# Substitutions in a minibinder against β-hydroxyacyl-ACP dehydratase

The target was a bacterial β-hydroxyacyl-ACP dehydratase.

Target sequence: MRWIWIDKFLEFNSGKSAVALKNVTLAEEHLHDHFPGFPIMPECLMIEAMAQTAGILVGEARNFEEKVILAKIQKCVFHHYVRPGDAITLHAVIESIAPEAAGVSGRILRGQELIAEISLMFSHIDKNLAGKEFPEENFVFTDMFKSLLTGLT

Starting binder: MKLLYRFNIDGFTFEGYDVLDEETGKLDLLIVIRKGDKVLKVLLKGDSIDINPRTFYADNVYAEDDDGDIVFFFFSQLKYFFQ

Backbone model:
């Protein structure tokens, strides 16, 4: 099963910043929501796209040696709706990175228009939550996400 | 509570709600995710009384299952909760 909310990286500056692209299409199932005649990309999926962009950035900065999870939404601000036919860019910048946590500031643009601001905090998992194991291939930083980075070259 | 959107992806149902906090006058965003009998709720606290721009934060983006167990997640990690 595929749960990927970014189409590709446009820029990737290891340990610093990344820019991902998401094209929004009318074929996407989630666009058939509460307003049938006015499909929009839900805010929760804009957050997910940023979390995947920023999470890969943080994971790569740690050589994908650690499990990185989203711990907090420090702030998110939604200025405009995103609709089918839009291409949005997700701009993530590492603001802080420490052994246990990373802070990332994110912006979503449509062209030059600021769509949203999404600042996130990620944590390192020292061990499985509540004694449960989390398989490595089920994190956003799987071999498939690593392949998306390699495709930039 | 005012429903903003509802959609289905990969057997999950997602619902987004505006929730007025009567004490602060701010609008929270409640995201409710369902699969089978399990329900996951993520509350983004409103940081503005205005709807443009809508501003939120969440101190935790994990949930408790019906047994009170804590499940960490990205949204992409939902399968750990619903396994």
């Amino acid at each position: 099963m595929r749960w990927i909310w970014i189409d590709k990286f446009l820029e990737f500056n290891s340990g610093k910043s990344a820019v991902a692209l998401k094209n929004v299409t009318l074929a996407e199932e989630h666009l058939h929501d509460h307003f049938p005649g006015f499909p929009i990309m839900p805010e929760c999926l804009m957050i997910e796209a940023m979390a995947q962009t920023a999470g890969i950035l943080v994971g790569e900065a740690r050589n994908f040696e650690e499990k990185v999870i989203l711990a907090k939404i420090q702030k998110c601000v939604f200025h405009h709706y995103v609709r089918p036919g839009d291409a949005i860019t997700l701009h993530a910048v590492i603001e802080s990175i420490a052994p246990e946590a990373a802070g990332v500031s994110g912006r979503i643009l449509r062209g030059q228009e600021l769509i949203a601001e999404i600042s996130l905090m990620f944590s390192h998992i020292d061990k499985n939550l509540a004694g449960k194991e989390f398989p490595e291939e089920n994190f956003v930083f799987t071999d498939m996400f690593k392949s998306l980075l390699t495709g930039l070259t | 509570m005012k429903l903003l959107y509802r959609f289905n992806i990969d057997g999950f149902t997602f619902e987004g709600y505006d929730v007025l906090d009567e004490e602060t006058g701010k609008l929270d965003l409640l995201i409710v995710i369902r699969k089978g009998d399990k329900v996951l709720k993520v509350l983004l606290k409103g940081d503005s009384i205005d709807i443009n721009p809508r501003t939120f934060y969440a101190d935790n983006v994990y949930a408790e299952d019906d047994d009170g167990d804590i499940v960490f997640f990205f949204f992409s990690q939902l399968k750990y909760f619903f396994q």

All structures and substitution effects were predicted computationally, and none was measured experimentally.

## 1. A58T

A58T left the modelled interface essentially unchanged in quality, and the starting design remained the incumbent. Binder Ala58, in strand 5, had formed a backbone hydrogen bond with target Ile73. Threonine lost that bond and only grazed the target strand, although new packing of binder Tyr57 against target Lys75 may have compensated.

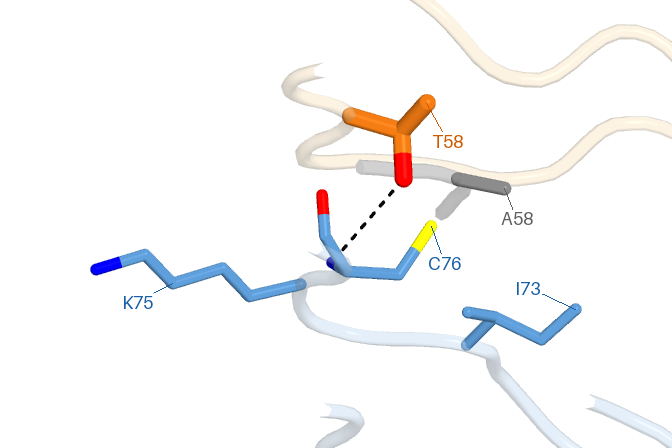
A58T near target Ile73, Lys75 and Cys76, with the old binder laid onto the new pose (old side chain gray, new orange, target blue). These views use one predicted model apiece and draw its polar contacts as dashes; the discussion ignores those that don't recur across predictions.

## 2. V61Q and F75L

Combining V61Q with F75L made no appreciable difference, and neither was retained. Binder loop residue Val61 had packed along target Leu70 to Ile73 and bonded to the Ala71 backbone; glutamine instead hydrogen-bonded to the Ile73 backbone. In the binder helix, Leu75 stayed against target Glu48 but exchanged Cys44 for Trp3.

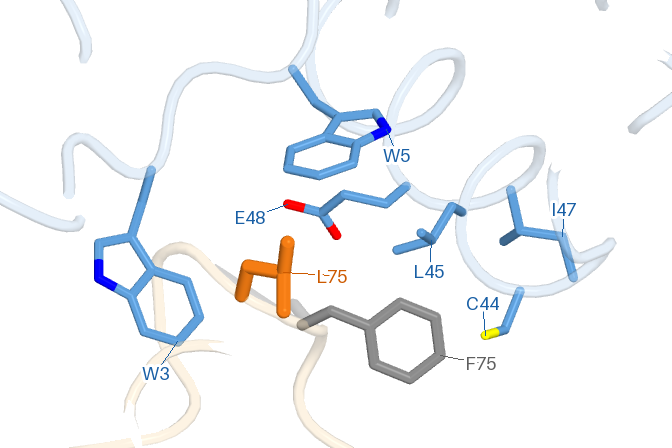
F75L among target Trp3, Cys44 and Glu48.

## 3. V42M and N60I

With V42M and N60I the modelled interface improved, and this mutant became the incumbent. Binder position 42, in strand 4, had no persistent target contact in either form, and loop position 60 only brushed target Ala71 before and after. The contacts did not explain the gain.

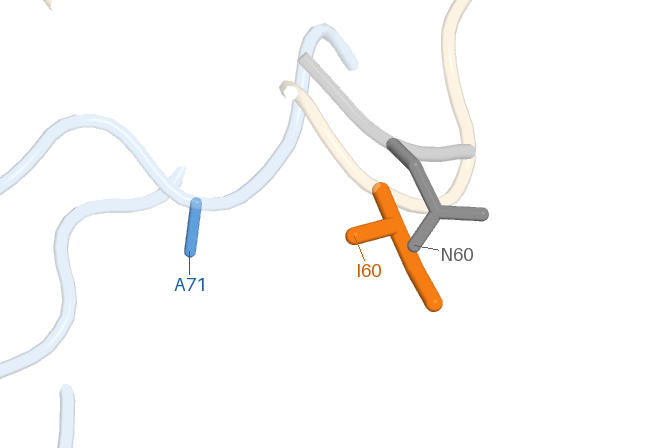
N60I beside target Ala71.

## 4. V71F and F75L

V71F with F75L caused the modelled interface to deteriorate sharply, and the pair was discarded. Binder Val71, in strand 7, had made no lasting target contact, while Phe75 had lain against target Trp3, Cys44 and Glu48. The mutant could not be placed reliably on the target, leaving the cause unresolved.

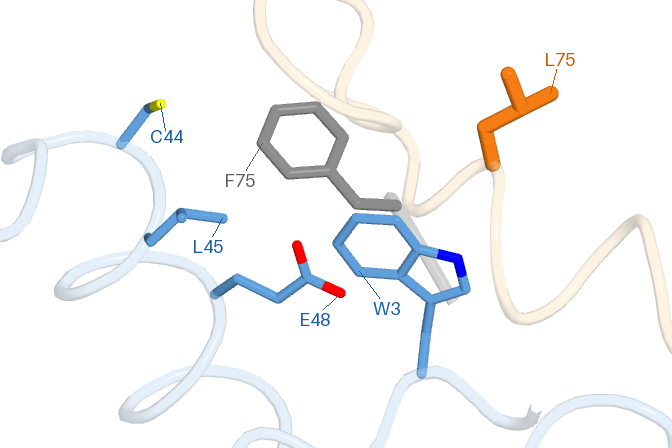
F75L with target Trp3, Cys44, Leu45 and Glu48.

## 5. Y80Q

After Y80Q the modelled interface deteriorated, so tyrosine was kept. Tyr80, in the binder helix, had rested on target Asn138, whereas glutamine hydrogen-bonded to the Glu137 backbone. A flexible polar side chain apparently did not replace the broad surface of the ring.

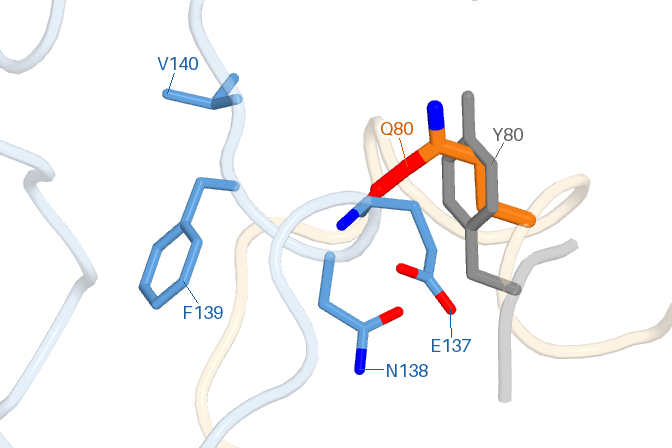
Y80Q near target Glu137, Asn138 and Phe139.

## 6. F14L and I70M

The mutant carrying F14L and I70M gave a poorer modelled interface and was dropped. In binder strand 2, leucine lost the packing of Phe14 on target Trp3 and scarcely reached Cys44. Met70, in binder strand 7, merely skimmed target Asn128 and Ala130. The lost packing may have mattered, but neither substitution was tested alone.

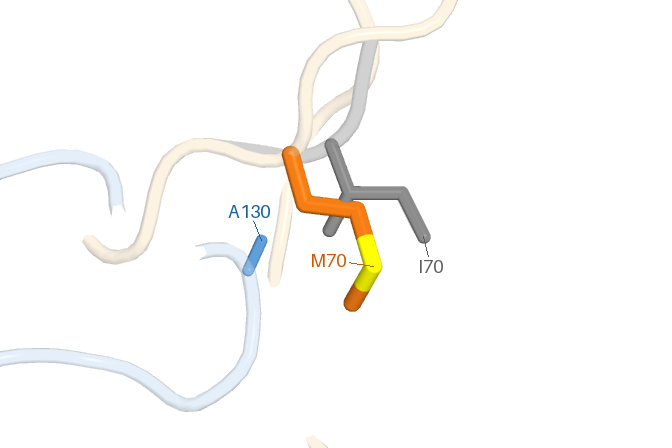
I70M beside target Ala130.

## 7. F14I, I70V and V71F

Together, F14I, I70V and V71F improved the modelled interface, and all were carried forward. Binder Val70 packed against target Lys132 and Phe134, where isoleucine had made no consistent contact, while binder Phe71 did not engage the target.

Like leucine before it, binder Ile14 lost target Trp3, so that loss was not necessarily harmful. V71F had also appeared in mutant 4, suggesting that the accompanying substitutions mattered.

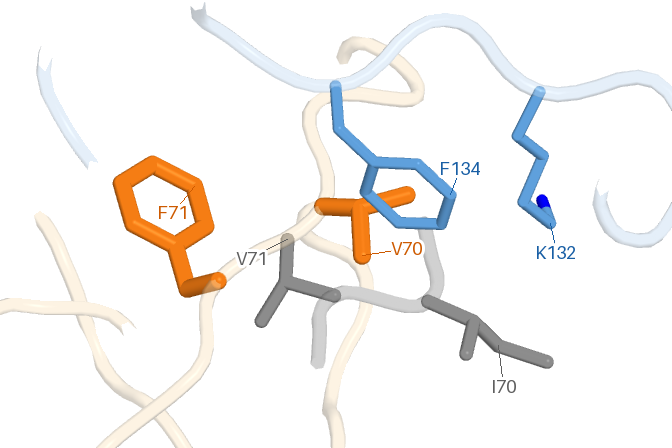
I70V and V71F near target Lys132 and Phe134, with the old binder laid onto the new pose.

## 8. F72P and F75L

F72P with F75L improved the modelled interface and gave a new incumbent. Binder loop residue Phe72 had packed against target Ile69, Phe134 and Phe139, whereas proline made only glancing contacts. Binder Phe75 had by now shifted to a patch including target Ala51, Phe122 and Phe141, and leucine returned to Cys44 and Glu48.

Since F75L had brought no gain in its earlier combinations, it probably depended on its surroundings, perhaps on a loop constrained by proline.

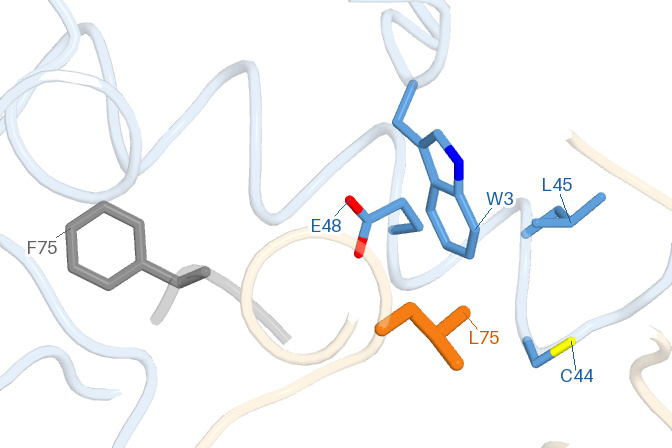
F75L near target Trp3, Cys44 and Glu48, with the old binder laid onto the new pose.

## 9. T55V and Q77E

On introducing T55V and Q77E, the modelled interface deteriorated greatly, and the incumbent stood. Val55, in binder strand 5, gained packing on target Lys75 and Val77. Gln77, in the binder helix, had hydrogen-bonded to the target Val68 backbone and touched Phe139; glutamate lay against Phe141 instead. A carboxylate cannot donate a hydrogen bond as an amide does, a plausible but unisolated cause.

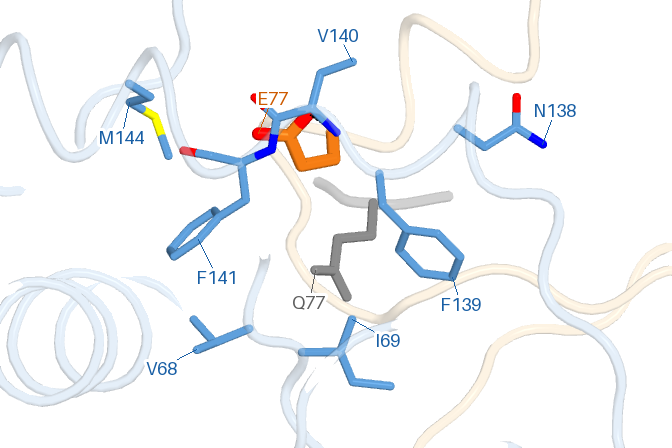
Q77E among target Val68, Phe139 and Phe141.

## 10. I31M, Y57V and A58L

The triple substitution I31M, Y57V and A58L produced a large deterioration and was rejected. Met31, in binder strand 3, still touched target Cys44. In binder strand 5, Val57 gained packing on target Lys75, and Leu58 preserved the backbone bond to target Ile73. These contacts did not explain the result, though elsewhere binder Tyr5 lost target Pro42 and Cys44.

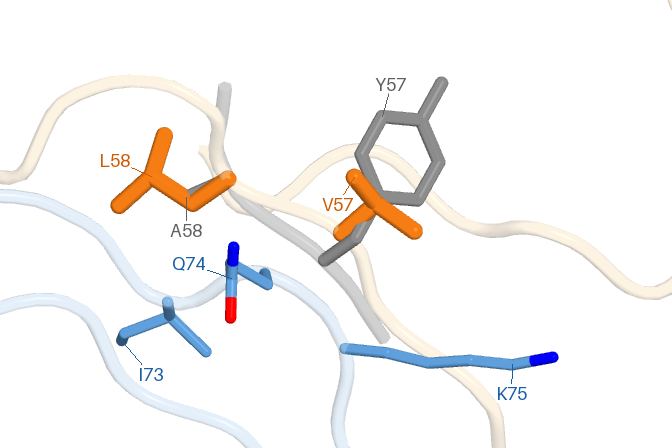
A58L and Y57V along target Ile73, Gln74 and Lys75.

## 11. F12Y and L75A

F12Y and L75A made the modelled interface much poorer, and neither was kept. Phe12, in binder strand 2, had packed on target Trp3, but tyrosine lost steady contact. Binder Ala75 touched target Trp3 and Glu48 but no longer Cys44. Either the added hydroxyl or the shortened side chain could have disrupted nonpolar packing.

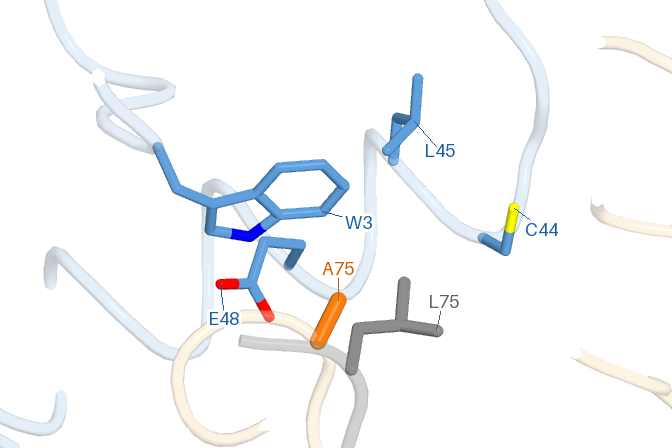
L75A near target Trp3, Cys44 and Glu48.

## 12. F56M and F74H

With F56M and F74H, the modelled interface deteriorated markedly, and the pair was set aside. Met56, in binder strand 5, retained the contacts with target Cys76 and Phe78. Binder loop residue Phe74 had packed against target Ile47, Glu48 and Leu70, of which histidine kept only Leu70. This largely nonpolar site may have suited the polar ring poorly, although methionine could also have contributed.

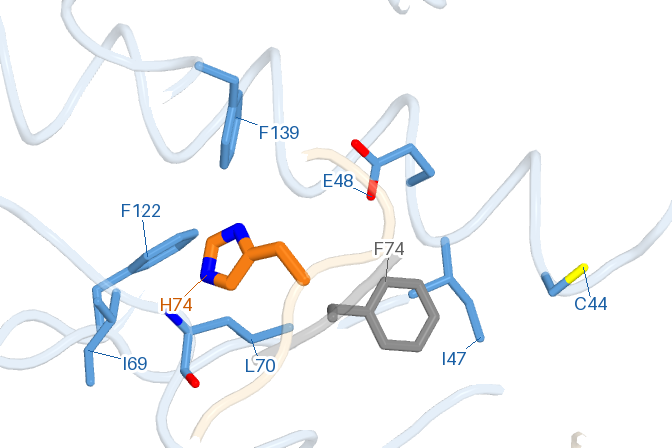
F74H among target Ile47, Glu48 and Leu70.

## 13. F7K and F12L

F7K combined with F12L led to a steep deterioration, leaving the incumbent in place. Phe7, in binder strand 1, had covered target His30, Pro42, Cys44 and Leu45. Lysine hydrogen-bonded to the target backbone at His30 and Ile40 but gave up Cys44 and Leu45, while binder Leu12 hardly reached target Trp3. The new bonds apparently could not offset the lost aromatic packing.

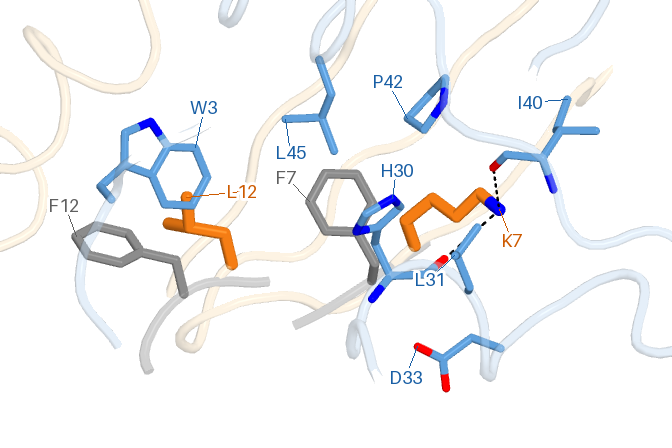
F7K and F12L with target Trp3, His30, Ile40 and Pro42.

## 14. I33V

I33V caused the modelled interface to deteriorate and was not adopted. Neither residue at this position in binder strand 3 contacted the target consistently, so the effect was presumably indirect, perhaps through the binder's internal packing.

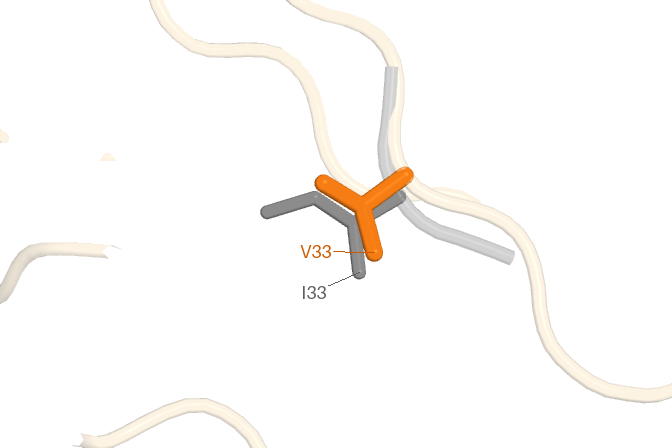
I33V, with no target residue near enough to draw.

## 15. V39T

The V39T mutant had a poorer modelled interface, and valine was retained. This position in binder strand 4 lacked stable target contact in both designs. Elsewhere, binder Phe73 lost target Ile69, Phe134 and Phe139 while its neighbour Phe74 gained packing, suggesting an indirect rearrangement.

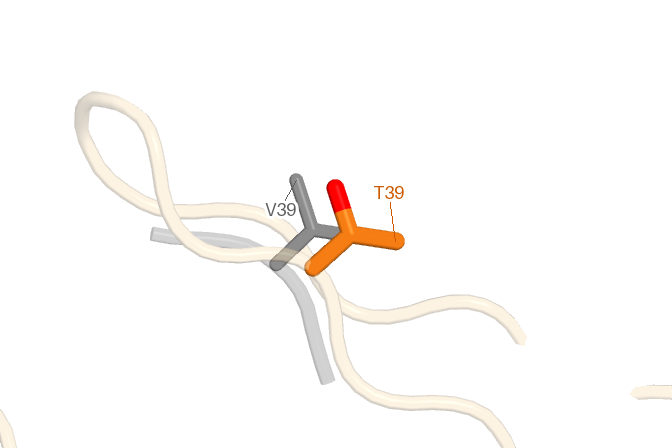
V39T, with no target residue within drawing range.

## 16. L4H and I14Y

Under L4H and I14Y the modelled interface deteriorated, and both were discarded. Position 4, in binder strand 1, remained marginal to the interface. Binder Ile14 packed on target Trp3 in the incumbent, whereas tyrosine only grazed Trp3 and Cys44, possibly because the larger, hydroxyl-bearing ring fitted less well.

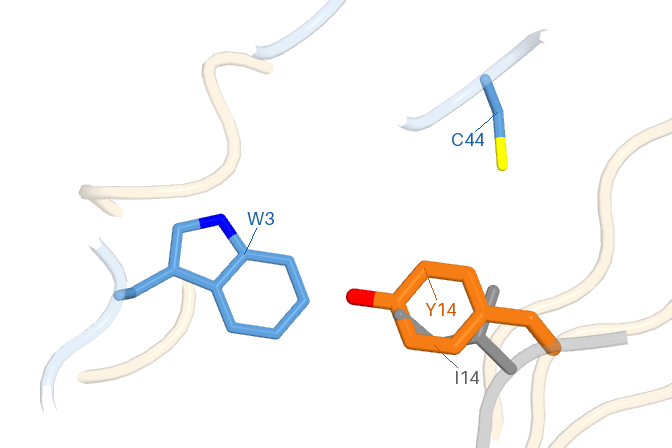
I14Y beside target Trp3 and Cys44.

## 17. S48P

S48P improved the modelled interface and entered the incumbent. Neither side chain at this binder loop position engaged the target. However, nearby binder Asp50 gained a salt bridge to target Lys75, and binder Tyr5 a hydrogen bond to the target Cys44 backbone. Proline restricts backbone motion and may have favored a suitable loop shape.

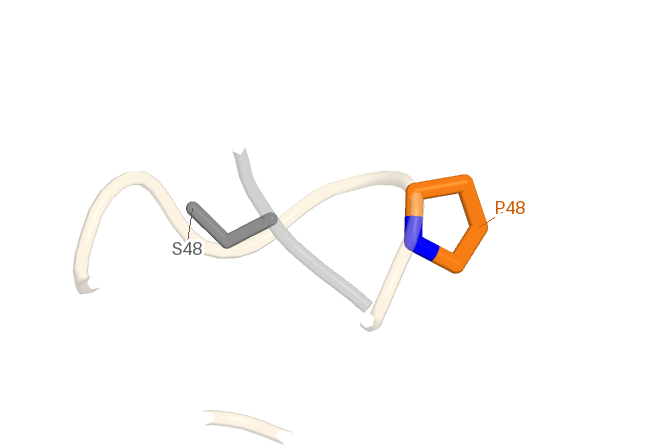
S48P, with the old binder laid onto the new pose and no target residue close enough to draw.

## 18. F56Y

Following F56Y, the modelled interface deteriorated severely, so phenylalanine stayed. Binder Tyr56 kept the backbone bond to target Cys76 and the packing on Cys76 and Phe78, so its own contacts did not explain the loss. The hydroxyl may have been costly to accommodate against this nonpolar surface.

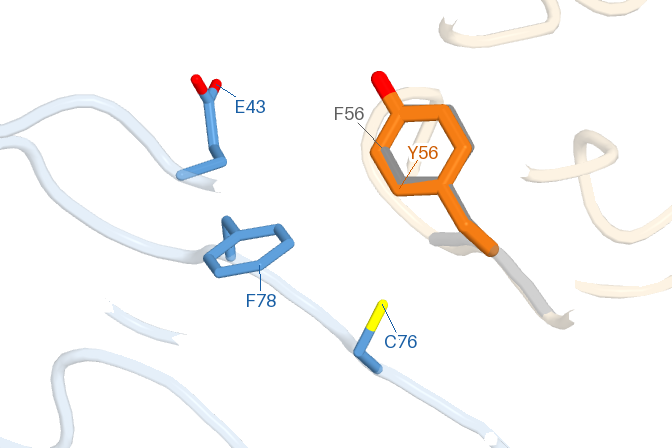
F56Y near target Glu43, Cys76 and Phe78.

## 19. L4F and N52F

L4F with N52F brought a large deterioration and was rejected. Binder position 4 again stayed peripheral. Binder loop residue Asn52 had packed on target Val77 and hydrogen-bonded to the Phe78 backbone. Phenylalanine spread over target Phe78 to Tyr81 but lost that bond, which may have been worth more than the added surface.

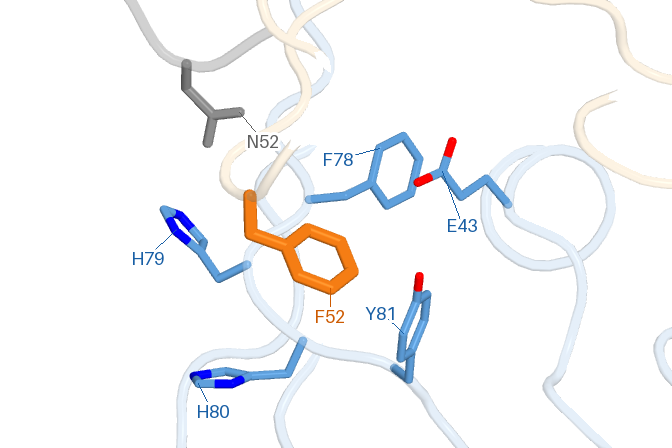
N52F near target Phe78, His79, His80 and Tyr81, with the old binder laid onto the new pose.

## The best design and the target's preferences

Mutant 17 was the best overall, with a modelled interface greatly improved over the start. It carried F14I, V42M, S48P, N60I, I70V, V71F, F72P and F75L, and its interface was predicted with confidence.

Final binder: MKLLYRFNIDGFTIEGYDVLDEETGKLDLLIVIRKGDKVLKMLLKGDPIDINPRTFYADIVYAEDDDGDVFPFFLSQLKYFFQ

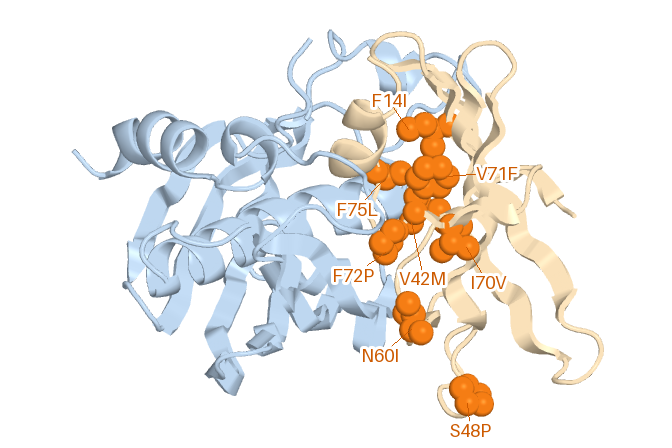
The final complex, with the target pale blue, the binder pale orange and side chains differing from the start as orange spheres.

The predictions favored a binder that paired with the target's strand, through backbone bonds from binder Arg54, Phe56, Ala58 and Val61 to target Phe78, Cys76, Ile73 and Ala71, respectively. Salt bridges from binder Asp50 and Arg54 to target Lys75 and Glu43 accompanied this pairing.

They also favored nonpolar packing: binder Phe7 and Leu75 around target Cys44, binder Phe12 and Ile14 on target Trp3, and binder Phe74 against target Ile47 and Leu70. Amides at binder positions 52 and 77 supplied hydrogen bonds to the target backbone. Proline was favored at binder position 48 and, together with Leu75, at 72.

The clearest changes to avoid, each tested alone, were tyrosine at binder position 56, glutamine at 80, and valine at 33 or threonine at 39, although these last two lacked steady target contact. Less certainly, because they came in combinations, the predictions disfavored more polar replacements for binder Phe7, Phe12 and Phe74, alanine at 75, glutamate at 77 and phenylalanine at 52.